The target was holo-[acyl-carrier-protein] synthase from a Deltaproteobacteria bacterium.

Target sequence: MKTSNGVCSTGIDIVYIPRLVKYINDEAFLDRLLTDVEREYIFTKKIPYKHLAGRFAAKEAVMKALGTGWDKGIGWRDIEVINTPDGRPAVRLHSKAKDIVQSKNIFLSISYAKDIAVACAVLEGANELSHSNPCL

Starting minibinder: SKEEEIRAQEKAAAADFKKQFRGLVRRFRKGTGGDAEADRELQGLSLKRLRRLAKELLPELSLEFFEDLEKAVVEVFEEEAKQ

Folding the sequences together gives this model.
């Protein structure tokens, strides 16, 4: 066994931040995309649509790292972005998304410039014997 | 000009990406003990994902921007390996 804690997959996504401006007051969109914790966090920020774009990019990046699609029983709220006390983003998975990851670790970065949000996710860890996909 | 402003924004985004990616790599390396093969795997997968994303987003985002992101990935691993 060569890499018990090696990289299983990655995901990267880029979002044009102004694209999200029209959605910041769209209750149905926000309810579909965000958990209550995420919504509360975003609206504590000086520029909420910037952080909405960051969450959007992060969820897309994580979904890509999981190797599945939104039409496979995983909703946007199942990939929850939380922030540690020092402000660093982290991922909390729910339902089917959590089952796919099992005991692996997900690392997340979110980067901002004026009009661009970039998110990168890394899925790391060895797969257990109970899985038909050895890396996922 | 608008082209110069857009390019400045891209460079700023790539610089911020590099800073955040370095943090992610450092946390990853804590888990692997700095294993060189694990680093090479992460670098390769990250570059592969950026190239795939470029195919989806060009020409909306510039080729130079994606080159900046790929350069950032390579530089982070080079710089961390020198420690």
């Amino acid at each position: 066994m060569k890499t018990s804690n090696g990289v299983c997959s990655t995901g990267i996504d880029i979002v044009y931040i102004p694209r999200l401006v029209k959605y910041i007051n769209d209750e149905a969109f926000l309810d579909r995309l965000l958990t209550d914790v995420e919504r509360e966090y975003i609206f504590t920020k000086k520029i909420p649509y910037k952080h909405l774009a960051g969450r959007f990019a992060a969820k897309e990046a994580v979904m890509k790292a999981l190797g599945t699609g939104w039409d496979k029983g995983i909703g946007w709220r199942d990939i929850e972005v939380i922030n540690t006390p020092d402000g660093r983003p982290a991922v909390r998975l729910h339902s089917k998304a959590k089952d796919i990851v099992q005991s692996k670790n997900i690392f997340l970065s979110i980067s901002y410039a004026k009009d661009i949000a970039v998110a990168c996710a890394v899925l790391e860890g060895a797969n257990e014997l109970s899985h038909s996909n050895p890396c996922l | 000009s608008k082209e110069e402003e857009i390019r400045a924004q891209e460079k700023a985004a790539a610089a911020d990406f590099k800073k955040q990616f370095r943090g992610l790599v450092r946390r990853f390396r804590k888990g692997t003990g700095g294993d060189a093969e694990a680093d090479r795997e992460l670098q390769g997968l990250s570059l592969k994902r950026l190239r795939r994303l470029a195919k989806e987003l060009l020409p909306e985002l510039s080729l130079e921007f994606f080159e900046d992101l790929e350069k950032a990935v390579v530089e982070v691993f080079e710089e961390e390996a020198k420690q």

All structures and outcomes here were computed, not measured, with each effect judged by comparing predicted interfaces.

The first step changed alanine 12 to lysine in the binder's first helix, and was predicted to diminish binding. Neither version settled into a credible position on the target, so there were no contacts to explain the loss. The starting sequence remained the working design.

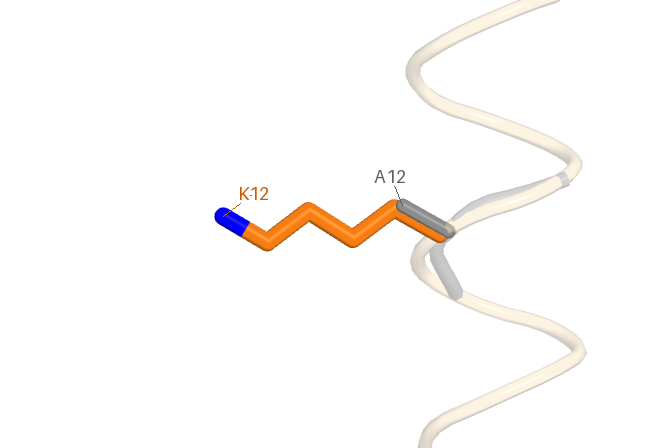
Alanine 12 to lysine, with the old binder laid onto the new pose, the old side chain gray and the new one orange; target residues, blue in these close-ups, are too distant to appear. Each close-up shows one of several predicted models, with close polar atoms joined by dashes; the description keeps to bonds found in a majority of the models.

The second step took glutamine 9 to phenylalanine and leucine 24 to tyrosine in the first helix, and glutamate 37 to valine in the second. Predicted binding fell, and the set was dropped. The binder's placement was still uncertain, so no individual change could be blamed.

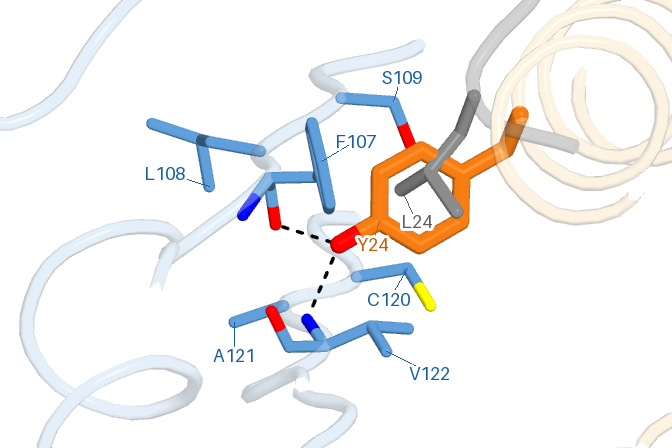
Leucine 24 to tyrosine, with target residues Phe107, Leu108, Ser109, Cys120 and Val122.

Next came aspartate 16 to glutamate, arginine 27 to lysine and leucine 45 to alanine, which together were predicted to diminish binding. The two changes in the first helix preserved charge, while the one in the second shortened a hydrophobic side chain. With no reliable pose to interpret, the cause was unclear, and the working design stayed as it was.

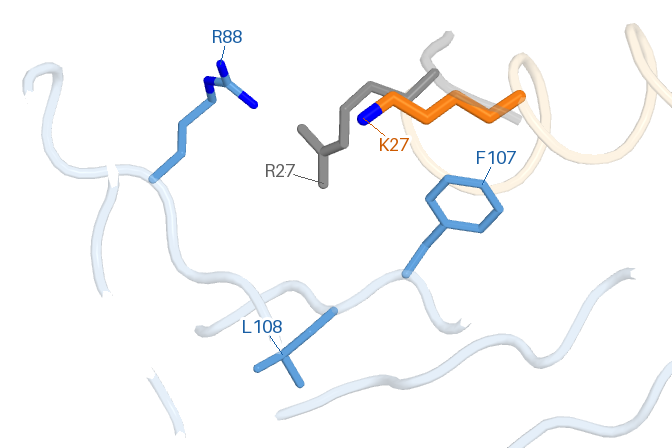
Arginine 27 to lysine, with target residues Arg88, Phe107 and Leu108.

Changing glutamine 9 to histidine, alanine 13 to leucine and glutamate 41 to lysine was predicted to boost binding greatly, and the binder now took up a well-defined position. In its first helix, Leu13 lay against the target's Tyr112, Ala113, Ile116 and Val118, and His9 rested on the target's loop residue Lys114. In its second helix, Lys41 touched the target's Val7 and hydrogen bonded to that residue's backbone.

A leucine can cover hydrophobic strand surface that an alanine cannot reach, which made Leu13 a plausible anchor, although this step could not apportion the credit. All three changes entered the working design.

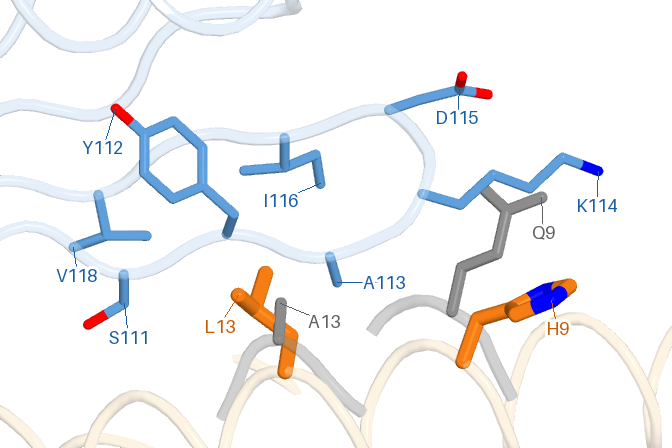
Alanine 13 to leucine and glutamine 9 to histidine, with the target's Ser111 to Ile116 and Val118.

Serine 46 to valine, in the second helix, gave a further boost in predicted binding and was carried forward. The serine had only grazed the target's Thr10 and Ile12, whereas the valine sat against Ile12. Replacing a hydroxyl with a small branched hydrocarbon probably suited that nonpolar neighbor. Other contacts adjusted too: the binder's Asp16 met the target's Ser111, its Phe28 moved from Gly6 to Glu124, and its Phe17 and Leu45 lost touch with Cys120 and Ser9, respectively.

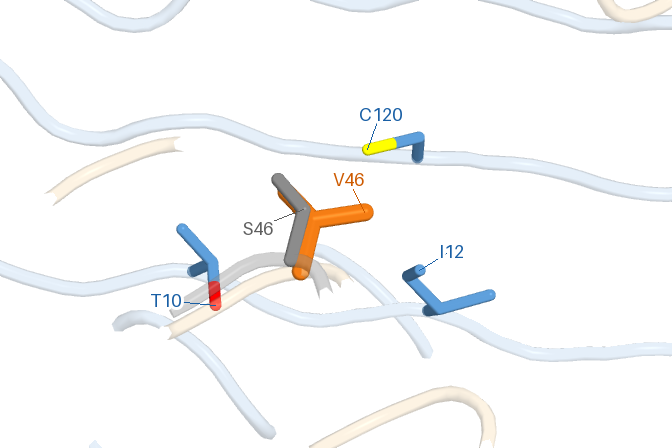
Serine 46 to valine, with target residues Thr10, Ile12 and Cys120.

In the first helix, glutamine 20 to serine was predicted to diminish binding. The glutamine had lain against the target's Ser111; the shorter serine gave that up and hydrogen bonded to the backbone of the target's Ile110. The new bond apparently did not repay the lost packing, even with the binder's Arg49 now also resting on the target's Thr10. Gln20 stayed.

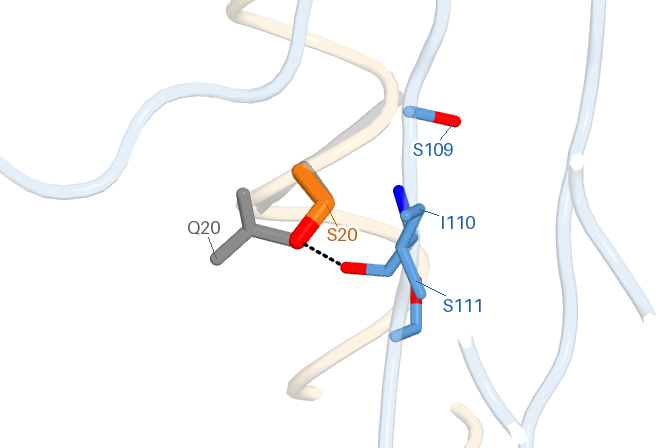
Glutamine 20 to serine, with target residues Ser109, Ile110 and Ser111.

Threonine 32 to isoleucine, at the end of the first helix, left predicted binding essentially unchanged. The threonine had rested on the target's Asn5, and the isoleucine merely brushed Gly6. Nearby, the binder's Phe28 exchanged the target's Glu124 for Gly6 and Val122. The extra hydrocarbon seemed to find little to cover at this edge of the site, and the change was not kept.

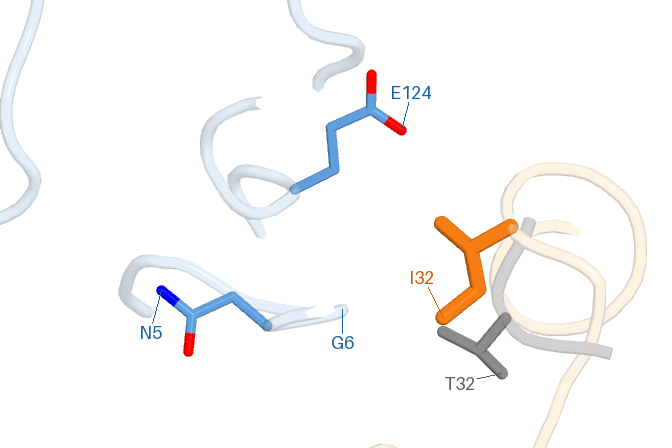
Threonine 32 to isoleucine, with target residues Asn5, Gly6 and Glu124.

When leucine 53 was changed to tyrosine, predicted binding diminished sharply. From the second helix, the leucine had spanned Ile12, Asp13 and Ile14 along one target strand. The tyrosine retained only Ile12, and the binder's Arg49 lost contact with the target's Gly11. A long, rigid ring probably could not fit where the leucine had nestled, so the working design kept Leu53.

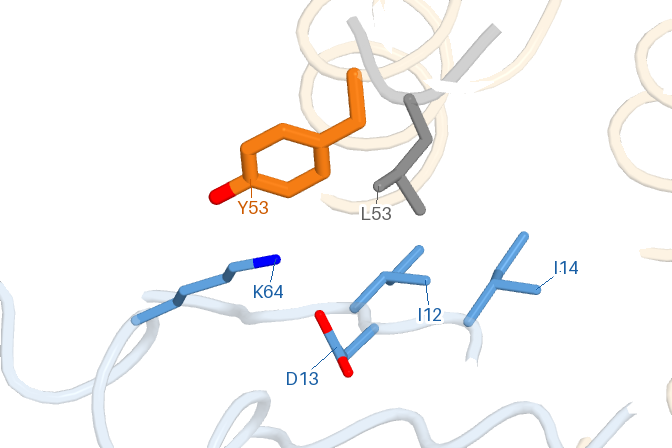
Leucine 53 to tyrosine, with target residues Ile12, Asp13, Ile14 and Lys64.

The following step returned lysine 41 to glutamate, with no appreciable effect on predicted binding. The hydrogen bond to the backbone of the target's Val7 disappeared, and the glutamate scarcely reached that residue. Lys41 was therefore dispensable in this background, suggesting that the earlier large gain had come mainly from His9, Leu13 or both. With nothing gained by reverting, the lysine remained.

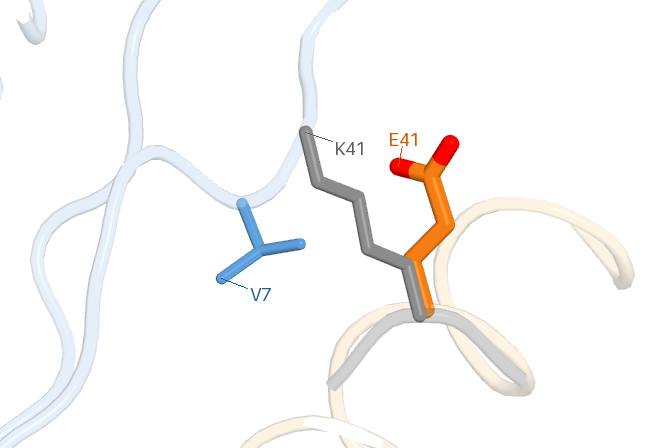
Lysine 41 to glutamate, with the target's Val7.

Leucine 50 to lysine, also in the second helix, was predicted to diminish binding severely. The leucine had pressed against the target's Ile12, which the lysine hardly touched. Losing that hydrophobic contact and bringing a charge near a nonpolar patch were the likely costs. A new hydrogen bond from the backbone of the binder's Leu45 to the target's Thr10 did not make up for them, and the change was discarded.

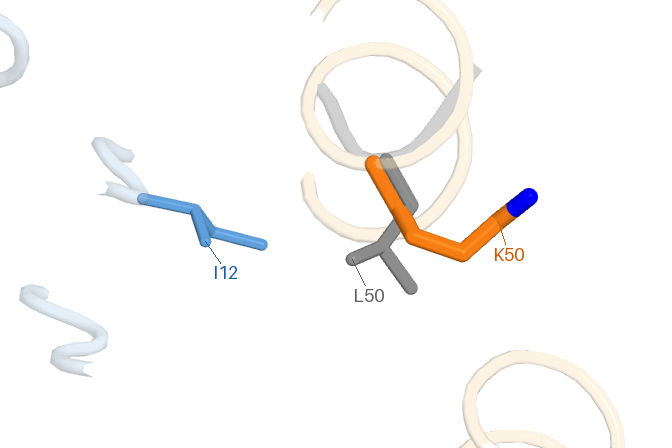
Leucine 50 to lysine, with the target's Ile12.

Arginine 7 to lysine, glycine 31 to serine and arginine 49 to alanine together left predicted binding about level. Binder position 7 had no lasting target contact in either form. Gly31 had made a backbone-to-backbone hydrogen bond with the target's Asn5; the serine instead bonded to Asn105 and Glu124 and lay against Phe107. Arg49 had hydrogen bonded to the backbones of the target's Thr10 and Lys64 and packed along Gly11 and Ile12, but the alanine kept only Ile12. Either the arginine's bonds were worth little, or the new contacts offset their loss. None of the three was adopted.

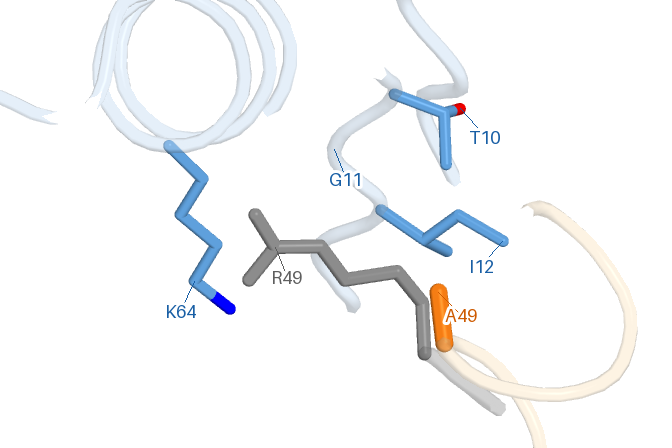
Arginine 49 to alanine, with target residues Thr10, Gly11, Ile12 and Lys64.

Glycine 31 to serine and arginine 49 to alanine were then combined with leucine 57 to methionine, and predicted binding again held steady. The serine once more bonded to the target's Asn105 and Glu124, and the alanine touched only Ile12. In the second helix, the methionine took over the leucine's contact with the target's Ile14, as a flexible hydrophobic side chain of similar size might. Since Ser31 and Ala49 again came as a pair, their effects could not be separated. The working design was unaltered.

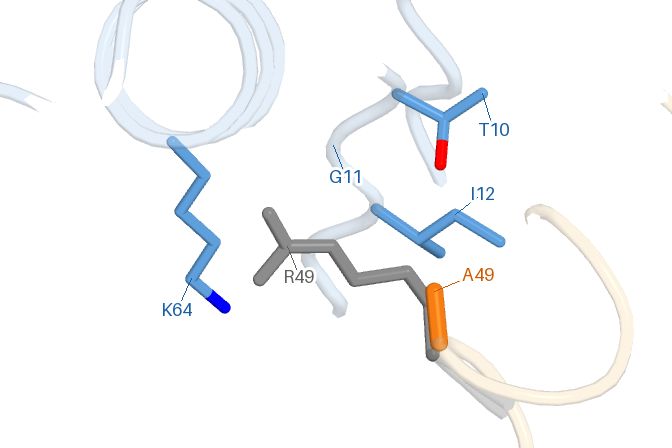
Arginine 49 to alanine in this combination, with the target's Thr10, Gly11, Ile12 and Lys64.

Histidine 9 to lysine, phenylalanine 17 to methionine and leucine 42 to glutamine were jointly predicted to diminish binding substantially, and the binder shifted on the target. Lys9 made only glancing contact with the target's Lys114, a like charge, where the histidine had packed. Position 17 moved from the target's Val118 to Cys120. Leu42 had covered the target's Val7 and Val122, whereas the glutamine turned to Ser9 and Thr10, hydrogen bonding to the latter.

The binder's Asp16 and Gln20 also traded their packing on the target's Ser111 for hydrogen bonds to it, and Asp16 lost its bond to the backbone of Tyr112. The new polar contacts seemed a poor exchange for hydrophobic packing, though any of the three changes could have been responsible. All were rejected.

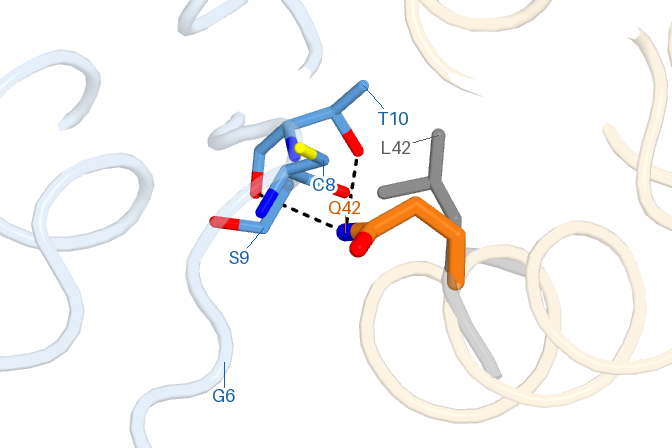
Leucine 42 to glutamine, with the old binder laid onto the new pose and target residues Gly6, Cys8, Ser9 and Thr10.

Phenylalanine 28 to tyrosine, in the first helix, made no clear difference to predicted binding. The ring stayed on the target's Val7 and Phe107, swapped Glu124 for Gly6, and gained a hydrogen bond to the Val7 backbone. The aromatic packing common to both residues was probably what counted, and Phe28 was retained.

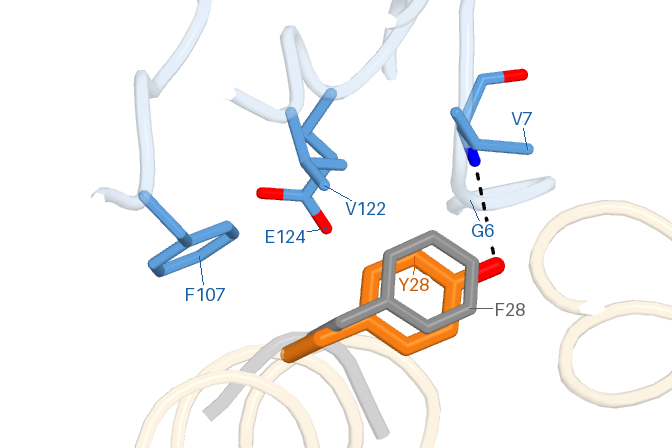
Phenylalanine 28 to tyrosine, with target residues Gly6, Val7, Phe107, Val122 and Glu124.

Predicted binding was about the same after changing leucine 24 to methionine, threonine 32 to glutamine and leucine 57 to lysine. The methionine reproduced the leucine's contacts with the target's Phe107, Leu108, Ser109, Cys120 and Val122. Where the threonine had leaned on the target's Asn5, the glutamine hydrogen bonded to Ser4 and the backbones of Asn5 and Gly6. The lysine replaced packing on the target's Ile14 with a bond to its backbone, suggesting that position 57 could accept polarity. The added bonds brought no net benefit, and the set was left behind.

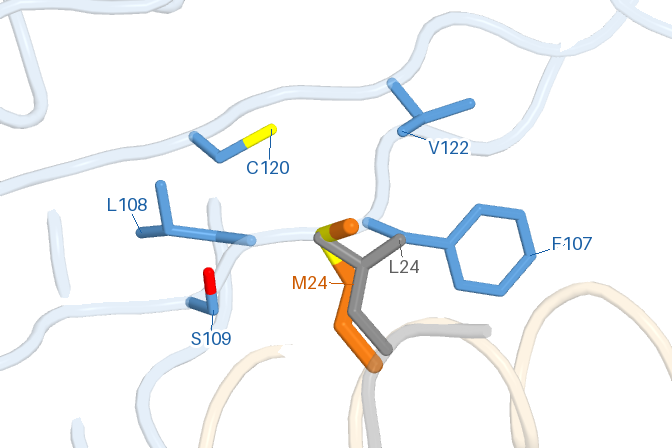
Leucine 24 to methionine, with target residues Phe107, Leu108, Ser109, Cys120 and Val122.

Leucine 61 to phenylalanine, in the loop after the second helix, was predicted to neither boost nor diminish binding noticeably. Both side chains lay against the target's Ile14 and Ile116. There appeared to be room for the ring but no additional partner for it, so Leu61 stayed.

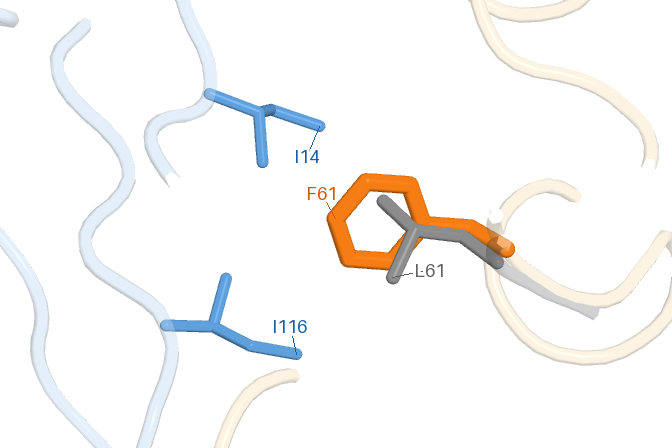
Leucine 61 to phenylalanine, with target residues Ile14 and Ile116.

Changing leucine 13 to glutamine, arginine 27 to methionine and phenylalanine 28 to asparagine was predicted to diminish binding drastically, and the binder no longer had a dependable pose. Leu13 had covered the target's Ser111, Tyr112, Ala113, Ile116 and Val118, and Phe28 had covered Val7, Phe107 and Glu124. Arg27, although close to the target's similarly charged Arg88, had packed on Phe107 and hydrogen bonded to the Leu108 backbone. Turning two well-separated hydrophobic contacts polar plausibly unseated the first helix, but the individual contributions were unresolved. The changes were not kept.

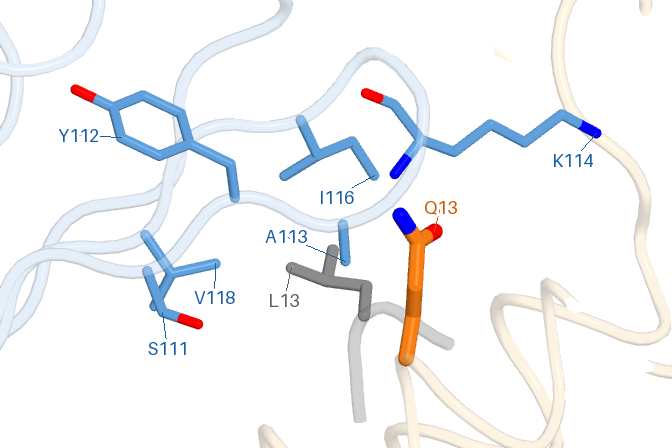
Leucine 13 to glutamine, with target residues Ser111, Tyr112, Ala113, Lys114, Ile116 and Val118.

The best design was thus the one reached at the fifth step, carrying His9, Leu13, Lys41 and Val46. It had a confidently modelled interface and was predicted to bind far better than the start.

Final sequence: SKEEEIRAHEKALAADFKKQFRGLVRRFRKGTGGDAEADRKLQGLVLKRLRRLAKELLPELSLEFFEDLEKAVVEVFEEEAKQ

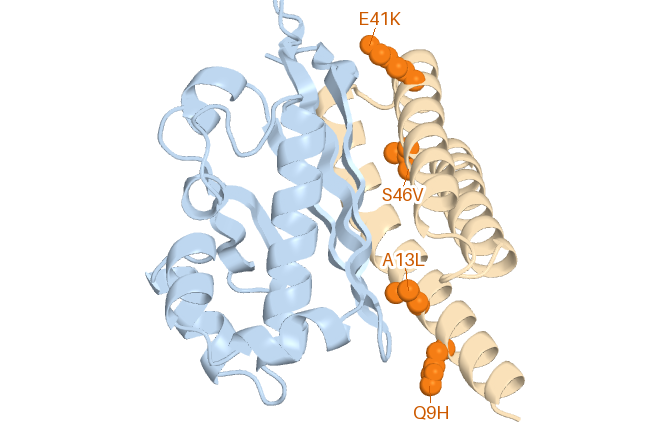
The final complex, with the target pale blue, the binder pale orange and the side chains that differ from the start as orange spheres.

Overall, the predictions favored two helices laying hydrophobic side chains across the target's strands. On the second helix, the best-supported choices were valine over serine at 46 and leucines at 50 and 53, all meeting the target's Ile12. Leu42 covered the target's Val7 and Val122, while Leu57, Leu61 and Phe66 gathered around its Ile14.

On the first helix, the favored design had Leu13 against the target's Tyr112, Ile116 and Val118, with His9 beside Lys114, although neither was tested alone. Position 20 preferred glutamine to serine against the target's Ser111. Near the target's Phe107, leucine or methionine served at 24 and an aromatic ring at 28. Positions 32, 41, 57 and 61 tolerated the alternatives tried on the docked binder.

The predictions argued against a charge at 50, a bulky ring at 53, a shortened side chain at 20 and, less directly, polar residues at 13, 28 and 42. Giving up packing to gain a hydrogen bond never improved predicted binding on this target.